# Editing a nanobody against a Treponema sulfatase-modifying factor protein

The target was a sulfatase-modifying factor protein from Treponema, possibly a single domain of it: MTRQKLASSADVVSIGVDSKYKLVAIPGSKYRMGATQVTQHLYKKVMGENPSSFGWGITGNRPVENLSWFDAVYFCNKLSMIEGLTPAYSVDGKTAPAFWGYTPHHGEGIASCVECNFSANGYRLPTNDEWEEAADGGESYTYSGSDKLDEVGWYRDNSKNETHPVAQKKPNGYGLYDMSGNVWEWVWDTHPSDPALRFGRGGSYCYYDETCRVADRGISAASKQDKRYGFRLLRPF

The starting binder was a 115-residue nanobody: QLQLVESGGGLVQAGGSMRLSCAASRNVDNYYVGWHRQAPGKQRELVAKIFDDDTDYADSVKGRFTISRDNTKNTVYLQMNSLKVEDTAVYYCAAGPNPYVWKYWGQGTQVTVSS

Predicted starting complex, target first:
Amino acid sequence: MTRQKLASSADVVSIGVDSKYKLVAIPGSKYRMGATQVTQHLYKKVMGENPSSFGWGITGNRPVENLSWFDAVYFCNKLSMIEGLTPAYSVDGKTAPAFWGYTPHHGEGIASCVECNFSANGYRLPTNDEWEEAADGGESYTYSGSDKLDEVGWYRDNSKNETHPVAQKKPNGYGLYDMSGNVWEWVWDTHPSDPALRFGRGGSYCYYDETCRVADRGISAASKQDKRYGFRLLRPF
Amino acid sequence: QLQLVESGGGLVQAGGSMRLSCAASRNVDNYYVGWHRQAPGKQRELVAKIFDDDTDYADSVKGRFTISRDNTKNTVYLQMNSLKVEDTAVYYCAAGPNPYVWKYWGQGTQVTVSS
Repeated sequence: MTRQKLASSADVVSIGVDSKYKLVAIPGSKYRMGATQVTQHLYKKVMGENPSSFGWGITGNRPVENLSWFDAVYFCNKLSMIEGLTPAYSVDGKTAPAFWGYTPHHGEGIASCVECNFSANGYRLPTNDEWEEAADGGESYTYSGSDKLDEVGWYRDNSKNETHPVAQKKPNGYGLYDMSGNVWEWVWDTHPSDPALRFGRGGSYCYYDETCRVADRGISAASKQDKRYGFRLLRPF
Repeated sequence: QLQLVESGGGLVQAGGSMRLSCAASRNVDNYYVGWHRQAPGKQRELVAKIFDDDTDYADSVKGRFTISRDNTKNTVYLQMNSLKVEDTAVYYCAAGPNPYVWKYWGQGTQVTVSS
């Protein structure tokens, strides 16, 4: 009567605040990764505002962008608290981001160090290694899901110099979309030569194909609101 | 593919000035663009870089060299003033999304500073 779902269908869950945002369990790992970049709709629902440079469109299904790395970690903790999860990030021992002395989207950073509790069950940014594992898709293509970027990503040659709605291209072997192109994705890691810099992964709508390779890394100041940068969520088991 | 072509090199007297040009075959305004140099027997070193309006320079050239761009011509310049014999090198233009990993390189232009 009820058709038995394959293990892959049991590996996909929705988040509570936006049933359209899916999390996919990554085979052999202890985390779920967002199937898409965080959308303008999801971001606005959690943060109350949309900083993006590109328009809302029909349903706010373009990636959110024009946000700093600090805005992204603020979002993660706020979403975790809404869902009753243990937040991953803290500033001066405080996990509630309202107490960080930080106002999102105002172009300034947080002076104190942001700490990450990797044992927490709340939402966070992936590390470089987690992002790369998920983007590999078990397939080891040049781009996430194909050796042909046009099949899987929005980049300089096909984007018309703008972001596009998430999940309009082919996914990788894990069912993850847009890990090559569209927007750079903020990750946790600092640059070893300068702690004010954080990495971005995947390239963006305004870069040539070589920059969108799974292995490539972008760099930007953590405090910069950059229209080329968004993020996707990771949630541990 | 993105190609970079340097020009403007040659022979110049110490204390003189020279401007190098890096013409890009396609738009590079979202990329770091940098001038590197390699003197005989030495490793290639980054001399100057530009990203958006942000510029940065090696200590050995700070105050003497200026990097700039003209987005309407897809061209990046290196203005070199108060040249020293130690500035003698092949100068390369490079571009990348990341100033620690340069993806596109020109073929280089020789700059020779005579005493």

Numbering runs sequentially along each chain and follows no antibody scheme. All structures were predicted, and every effect on binding was computed from them rather than measured.

The site consisted mostly of loops. The target offered an aromatic patch at W184, Y207 and Y208, and hydrophobic strand residues at L197 and I219. Its charged side chains included the acidic D157, E210 and D216 and the basic R217, K224, K227 and R228.

In the starting model, the binder's CDR1 lay against target Y207 and Y208, while CDR2 reached K224 and R228. In CDR3, binder P97 rested on target W184, Y207 and T211, and other residues of that loop met target I219, D216 and E210.

## Round 1: D52→Y

The CDR2 swap D52→Y was evaluated and predicted to hurt binding. The aspartate had formed salt bridges with target K224 and R228, and the tyrosine variant could not be placed reliably. Losing the charge that matched this basic patch was the likely cost. The starting design remained the running best.

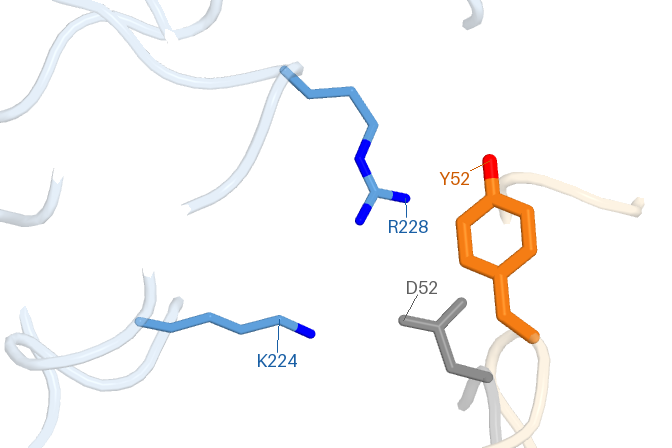
D52→Y beside target K224 and R228, with the old side chain gray, the new one orange and target residues blue. Only one of the repeated predictions is pictured each time, with dashes for its possible hydrogen bonds; a bond that most other predictions lack is treated as absent in the text.

## Round 2: N30→I

In CDR1 the binder received N30→I, and the outcome was a steep decline in predicted binding. The asparagine had hydrogen-bonded to target R228 and the backbone of C206 while lying against C206 and Y207. No dependable pose emerged with isoleucine, plausibly because its branched, nonpolar side chain cannot make those hydrogen bonds. The swap was dropped.

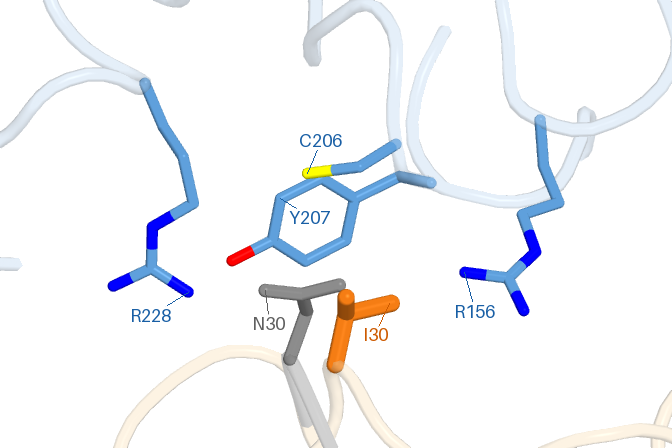
N30→I with target R156, C206, Y207 and R228.

## Round 3: N98→D

The calculations indicated that N98→D, in CDR3, favored complex formation. The asparagine had hydrogen-bonded to the backbone of target R217. Aspartate bonded to the backbone of I219 instead and still rested against that residue.

A carboxylate is a good acceptor for a backbone NH, which may have helped. However, binder N30 lost its packing with target Y207, Y31 its hydrogen bond to target T211, and Y100 its contact with target H191, so the contacts explained the gain poorly. This variant became the running best.

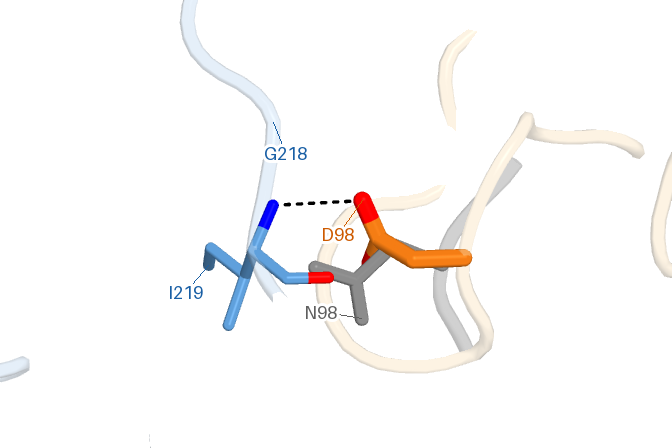
N98→D near target G218 and I219, with the old binder laid onto the new pose.

## Round 4: D52→Y

On this background, D52→Y was classed as roughly preserving predicted affinity. Binder D52 no longer held a steady contact with the target, and tyrosine found none either, so there was probably little to lose. Binder N30 gave up its hydrogen bond to target R228, and the swap was not kept.

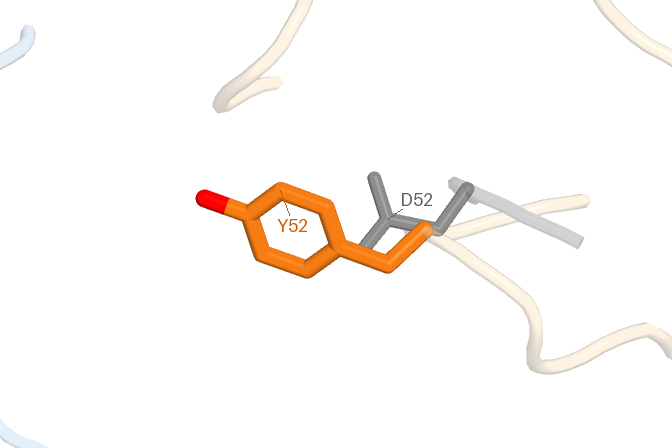
D52→Y, with no target residue close enough to be drawn.

## Round 5: R26→K

When R26→K was modelled in CDR1, it neither helped nor hurt binding appreciably. Arginine had formed a salt bridge with target D157 and leaned on Y208. Lysine kept only the Y208 contact, while binder Y32 gained a hydrogen bond to target K224. The salt bridge was apparently either dispensable or compensated for. The running best kept its arginine.

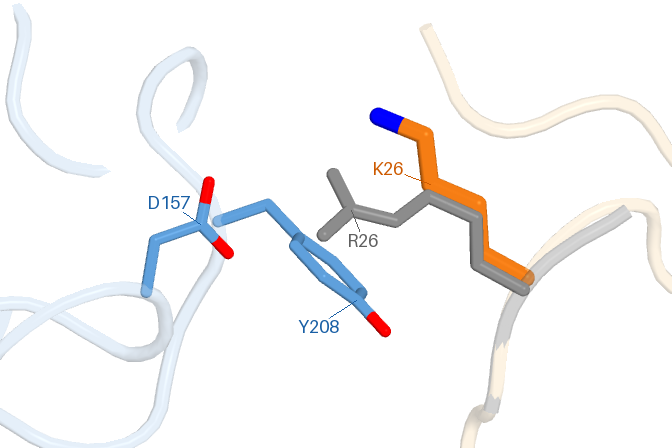
R26→K with target D157 and Y208.

## Round 6: R26→N

The next swap was R26→N, and predicted binding fell sharply. Where arginine had engaged target D157 and Y208, the variant had no trustworthy placement. Asparagine lacks the length and positive charge that arginine and lysine share, and either could have mattered. It was discarded.

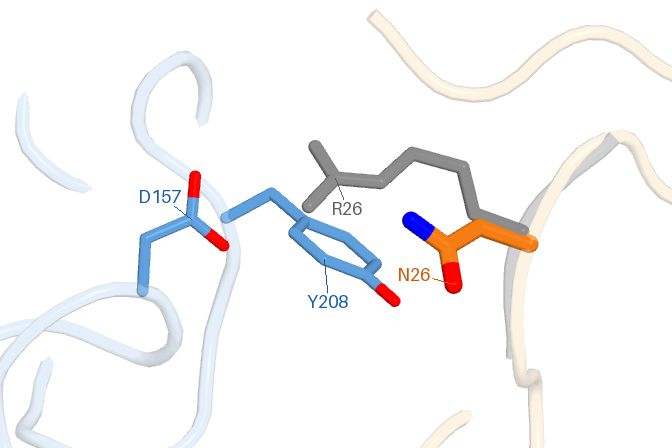
R26→N near target D157 and Y208, with the variant laid onto the earlier design's pose.

## Round 7: D98→Q + Y100→K

By calculation, the CDR3 pair D98→Q + Y100→K strongly disfavored complex formation. Binder D98 had bonded to the backbone of target I219, and Y100 had covered target L197 and I219. The new pose was too uncertain to read. Lysine may have been a poor match for that hydrophobic surface, or glutamine too long for the backbone bond, but the effects could not be separated. Neither swap was retained.

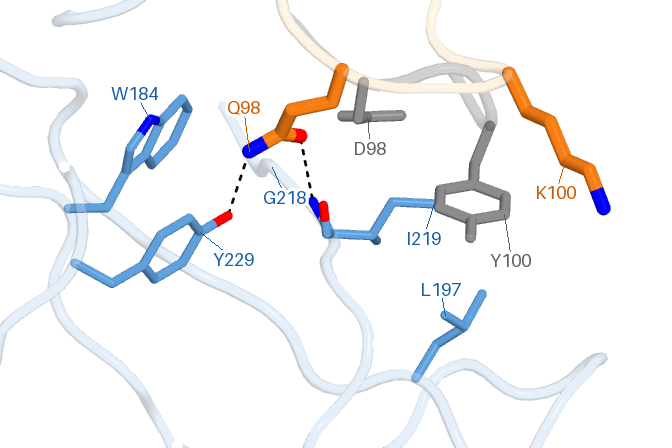
D98→Q + Y100→K among target W184, L197, G218, I219 and Y229.

## Round 8: V101→E

The CDR3 variant V101→E came out as affinity-enhancing in the prediction. Valine had only grazed target I219. Glutamate settled against it and formed a salt bridge with target R217. The longer side chain seemed to suit both neighbours, offering methylenes to the isoleucine and a carboxylate to the arginine. It joined D98 in the running best.

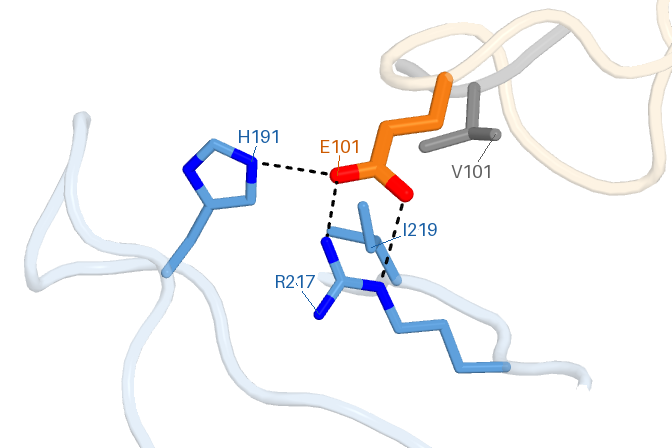
V101→E with target H191, R217 and I219.

## Round 9: R26→F

Evaluation of R26→F predicted that it hurt binding badly. Arginine's contacts with target D157 and Y208 gave way to an unresolved pose. A phenyl ring could in principle stack on tyrosine, but together with the lysine and asparagine results, this suggested a need for a long, flexible, positive side chain. R26 stayed.

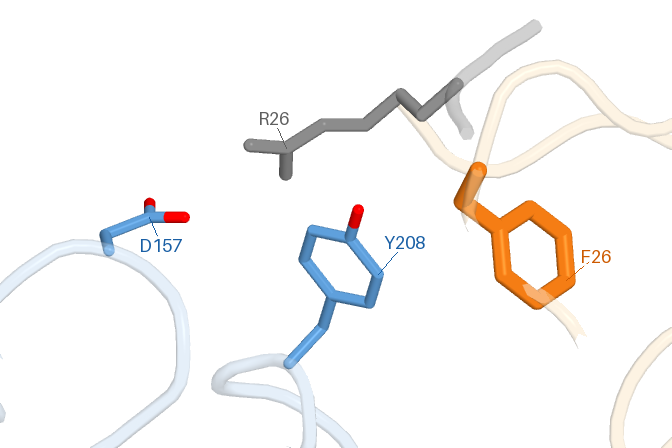
R26→F with target D157 and Y208.

## Round 10: D52→Y

D52→Y was made again, now alongside D98 and E101, and the outcome was a large decline in predicted binding. Neither aspartate nor tyrosine touched the target consistently, so the contacts did not explain the drop. The running best was unchanged.

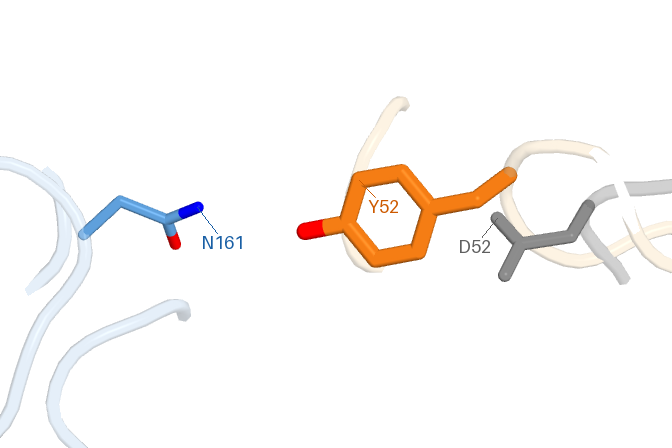
D52→Y with target N161.

## Round 11: F51→D + D98→N

The calculations showed F51→D + D98→N, a CDR2 swap paired with a CDR3 reversion, favoring the complex. Phenylalanine had brushed target R228, and aspartate lightly touched K224 and R228. The restored asparagine stayed against target I219 without the backbone hydrogen bond. Elsewhere, binder Y32 gained a hydrogen bond to target K224 and K103 came against target E210, while N30 lost its backbone hydrogen bond to target Y207.

An acid near the basic patch was a plausible benefit, though neither swap was tested alone on this background. Both were carried forward.

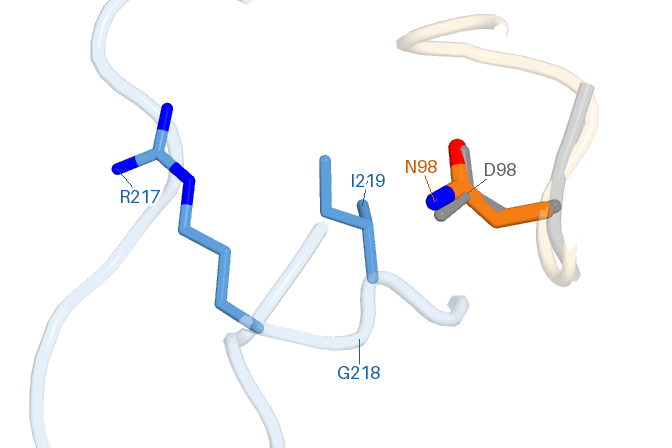
D98→N with target R217, G218 and I219.

## Round 12: K103→D

The CDR3 charge reversal K103→D was predicted to be strongly affinity-lowering. Lysine had lain against target E210 and formed a salt bridge with D216, whereas aspartate made no lasting contact, probably because those acids repelled it. Binder R26 also lost its salt bridge to target D157, although N30 regained its backbone bond to target Y207. The swap was rejected.

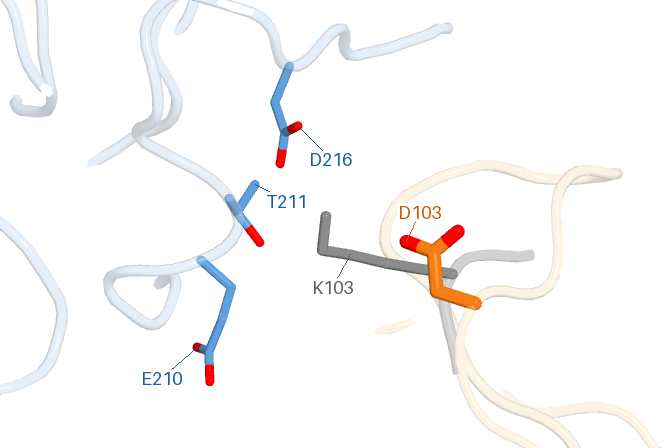
K103→D with target E210, T211 and D216.

## Round 13: D52→Y

D52→Y was evaluated on the design carrying D51, N98 and E101, and it helped predicted binding. The aspartate had lacked a steady partner, but tyrosine rested against target K227. Binder K103 also exchanged its packing against target E210 for a hydrogen bond to that residue's backbone.

Binder D51 may by then have supplied the negative charge for the basic patch, freeing position 52 to lay a ring along the target lysine. That remained an inference, since position 98 had also changed since the previous attempt. The variant became the running best.

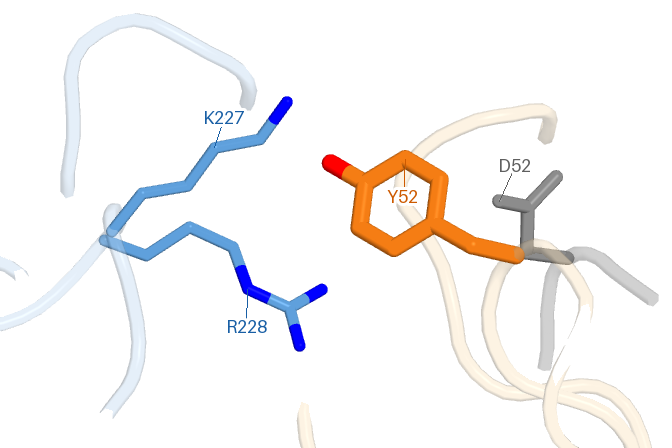
D52→Y with target K227 and R228.

## Round 14: R26→N

R26→N was repeated on the updated binder, and the outcome was again a severe decline in computed binding. Arginine had still engaged target D157 and Y208, and the variant could not be positioned with confidence. The gains elsewhere had apparently not relaxed the requirement here, and arginine was kept.

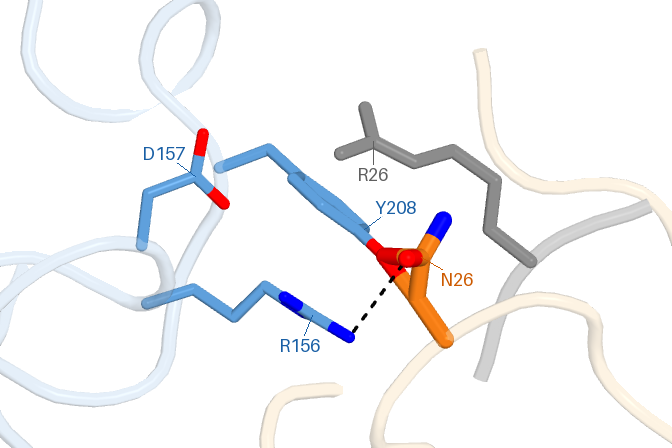
R26→N near target R156, D157 and Y208, with the variant laid onto the earlier design's pose.

## Round 15: Y100→V

The calculations indicated that Y100→V disfavored complex formation. Tyrosine had spanned target L197 and I219, while valine reached only I219, suggesting that size mattered as well as hydrophobicity. Binder N30 recovered its backbone bond to target Y207, and binder K103 packed against target E210 but also came near the like-charged R213. The swap was not kept.

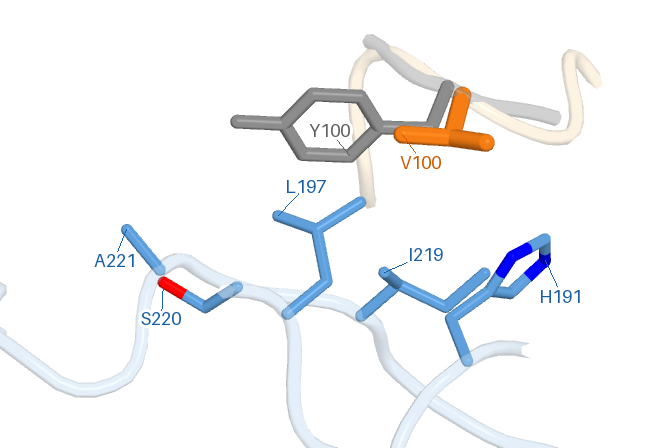
Y100→V with target H191, L197, I219, S220 and A221.

## The final design

The best design overall came from round 13: QLQLVESGGGLVQAGGSMRLSCAASRNVDNYYVGWHRQAPGKQRELVAKIDYDDTDYADSVKGRFTISRDNTKNTVYLQMNSLKVEDTAVYYCAAGPNPYEWKYWGQGTQVTVSS

It differed from the start by F51→D + D52→Y + V101→E, position 98 having returned to asparagine. Its predicted binding was far better than the starting design's, and its interface was modelled with confidence. In this model binder D51 formed salt bridges with target K224 and R228, as D52 had originally, despite sitting close to the acidic target D226. Binder E101 also hydrogen-bonded to target H191.

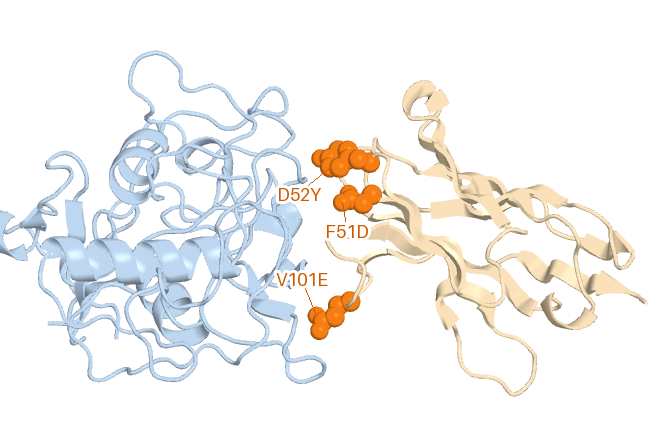
The final complex, with the target pale blue, the binder pale orange and side chains that differ from the start as orange spheres.

## What this target wants from a binder

In CDR1, the predictions favored a long, positive side chain at 26 beside target D157 and Y208, and a hydrogen-bonding asparagine at 30 against target C206. Binder Y31 and P97 covered the aromatic patch and Y104 met target E210, though these were never varied.

In CDR2, they favored an acid facing target K224 and R228. Tyrosine at 52 helped only in the design that already had aspartate at 51.

In CDR3, they favored a large aromatic at 100 over target L197 and I219, glutamate at 101 for target R217, and lysine at 103 for target E210 and D216. Both asparagine and aspartate were accommodated at 98.

The predictions argued against asparagine or phenylalanine at 26, isoleucine at 30, shrinking 100 to valine, combining Q98 with K100, and placing an acid at 103.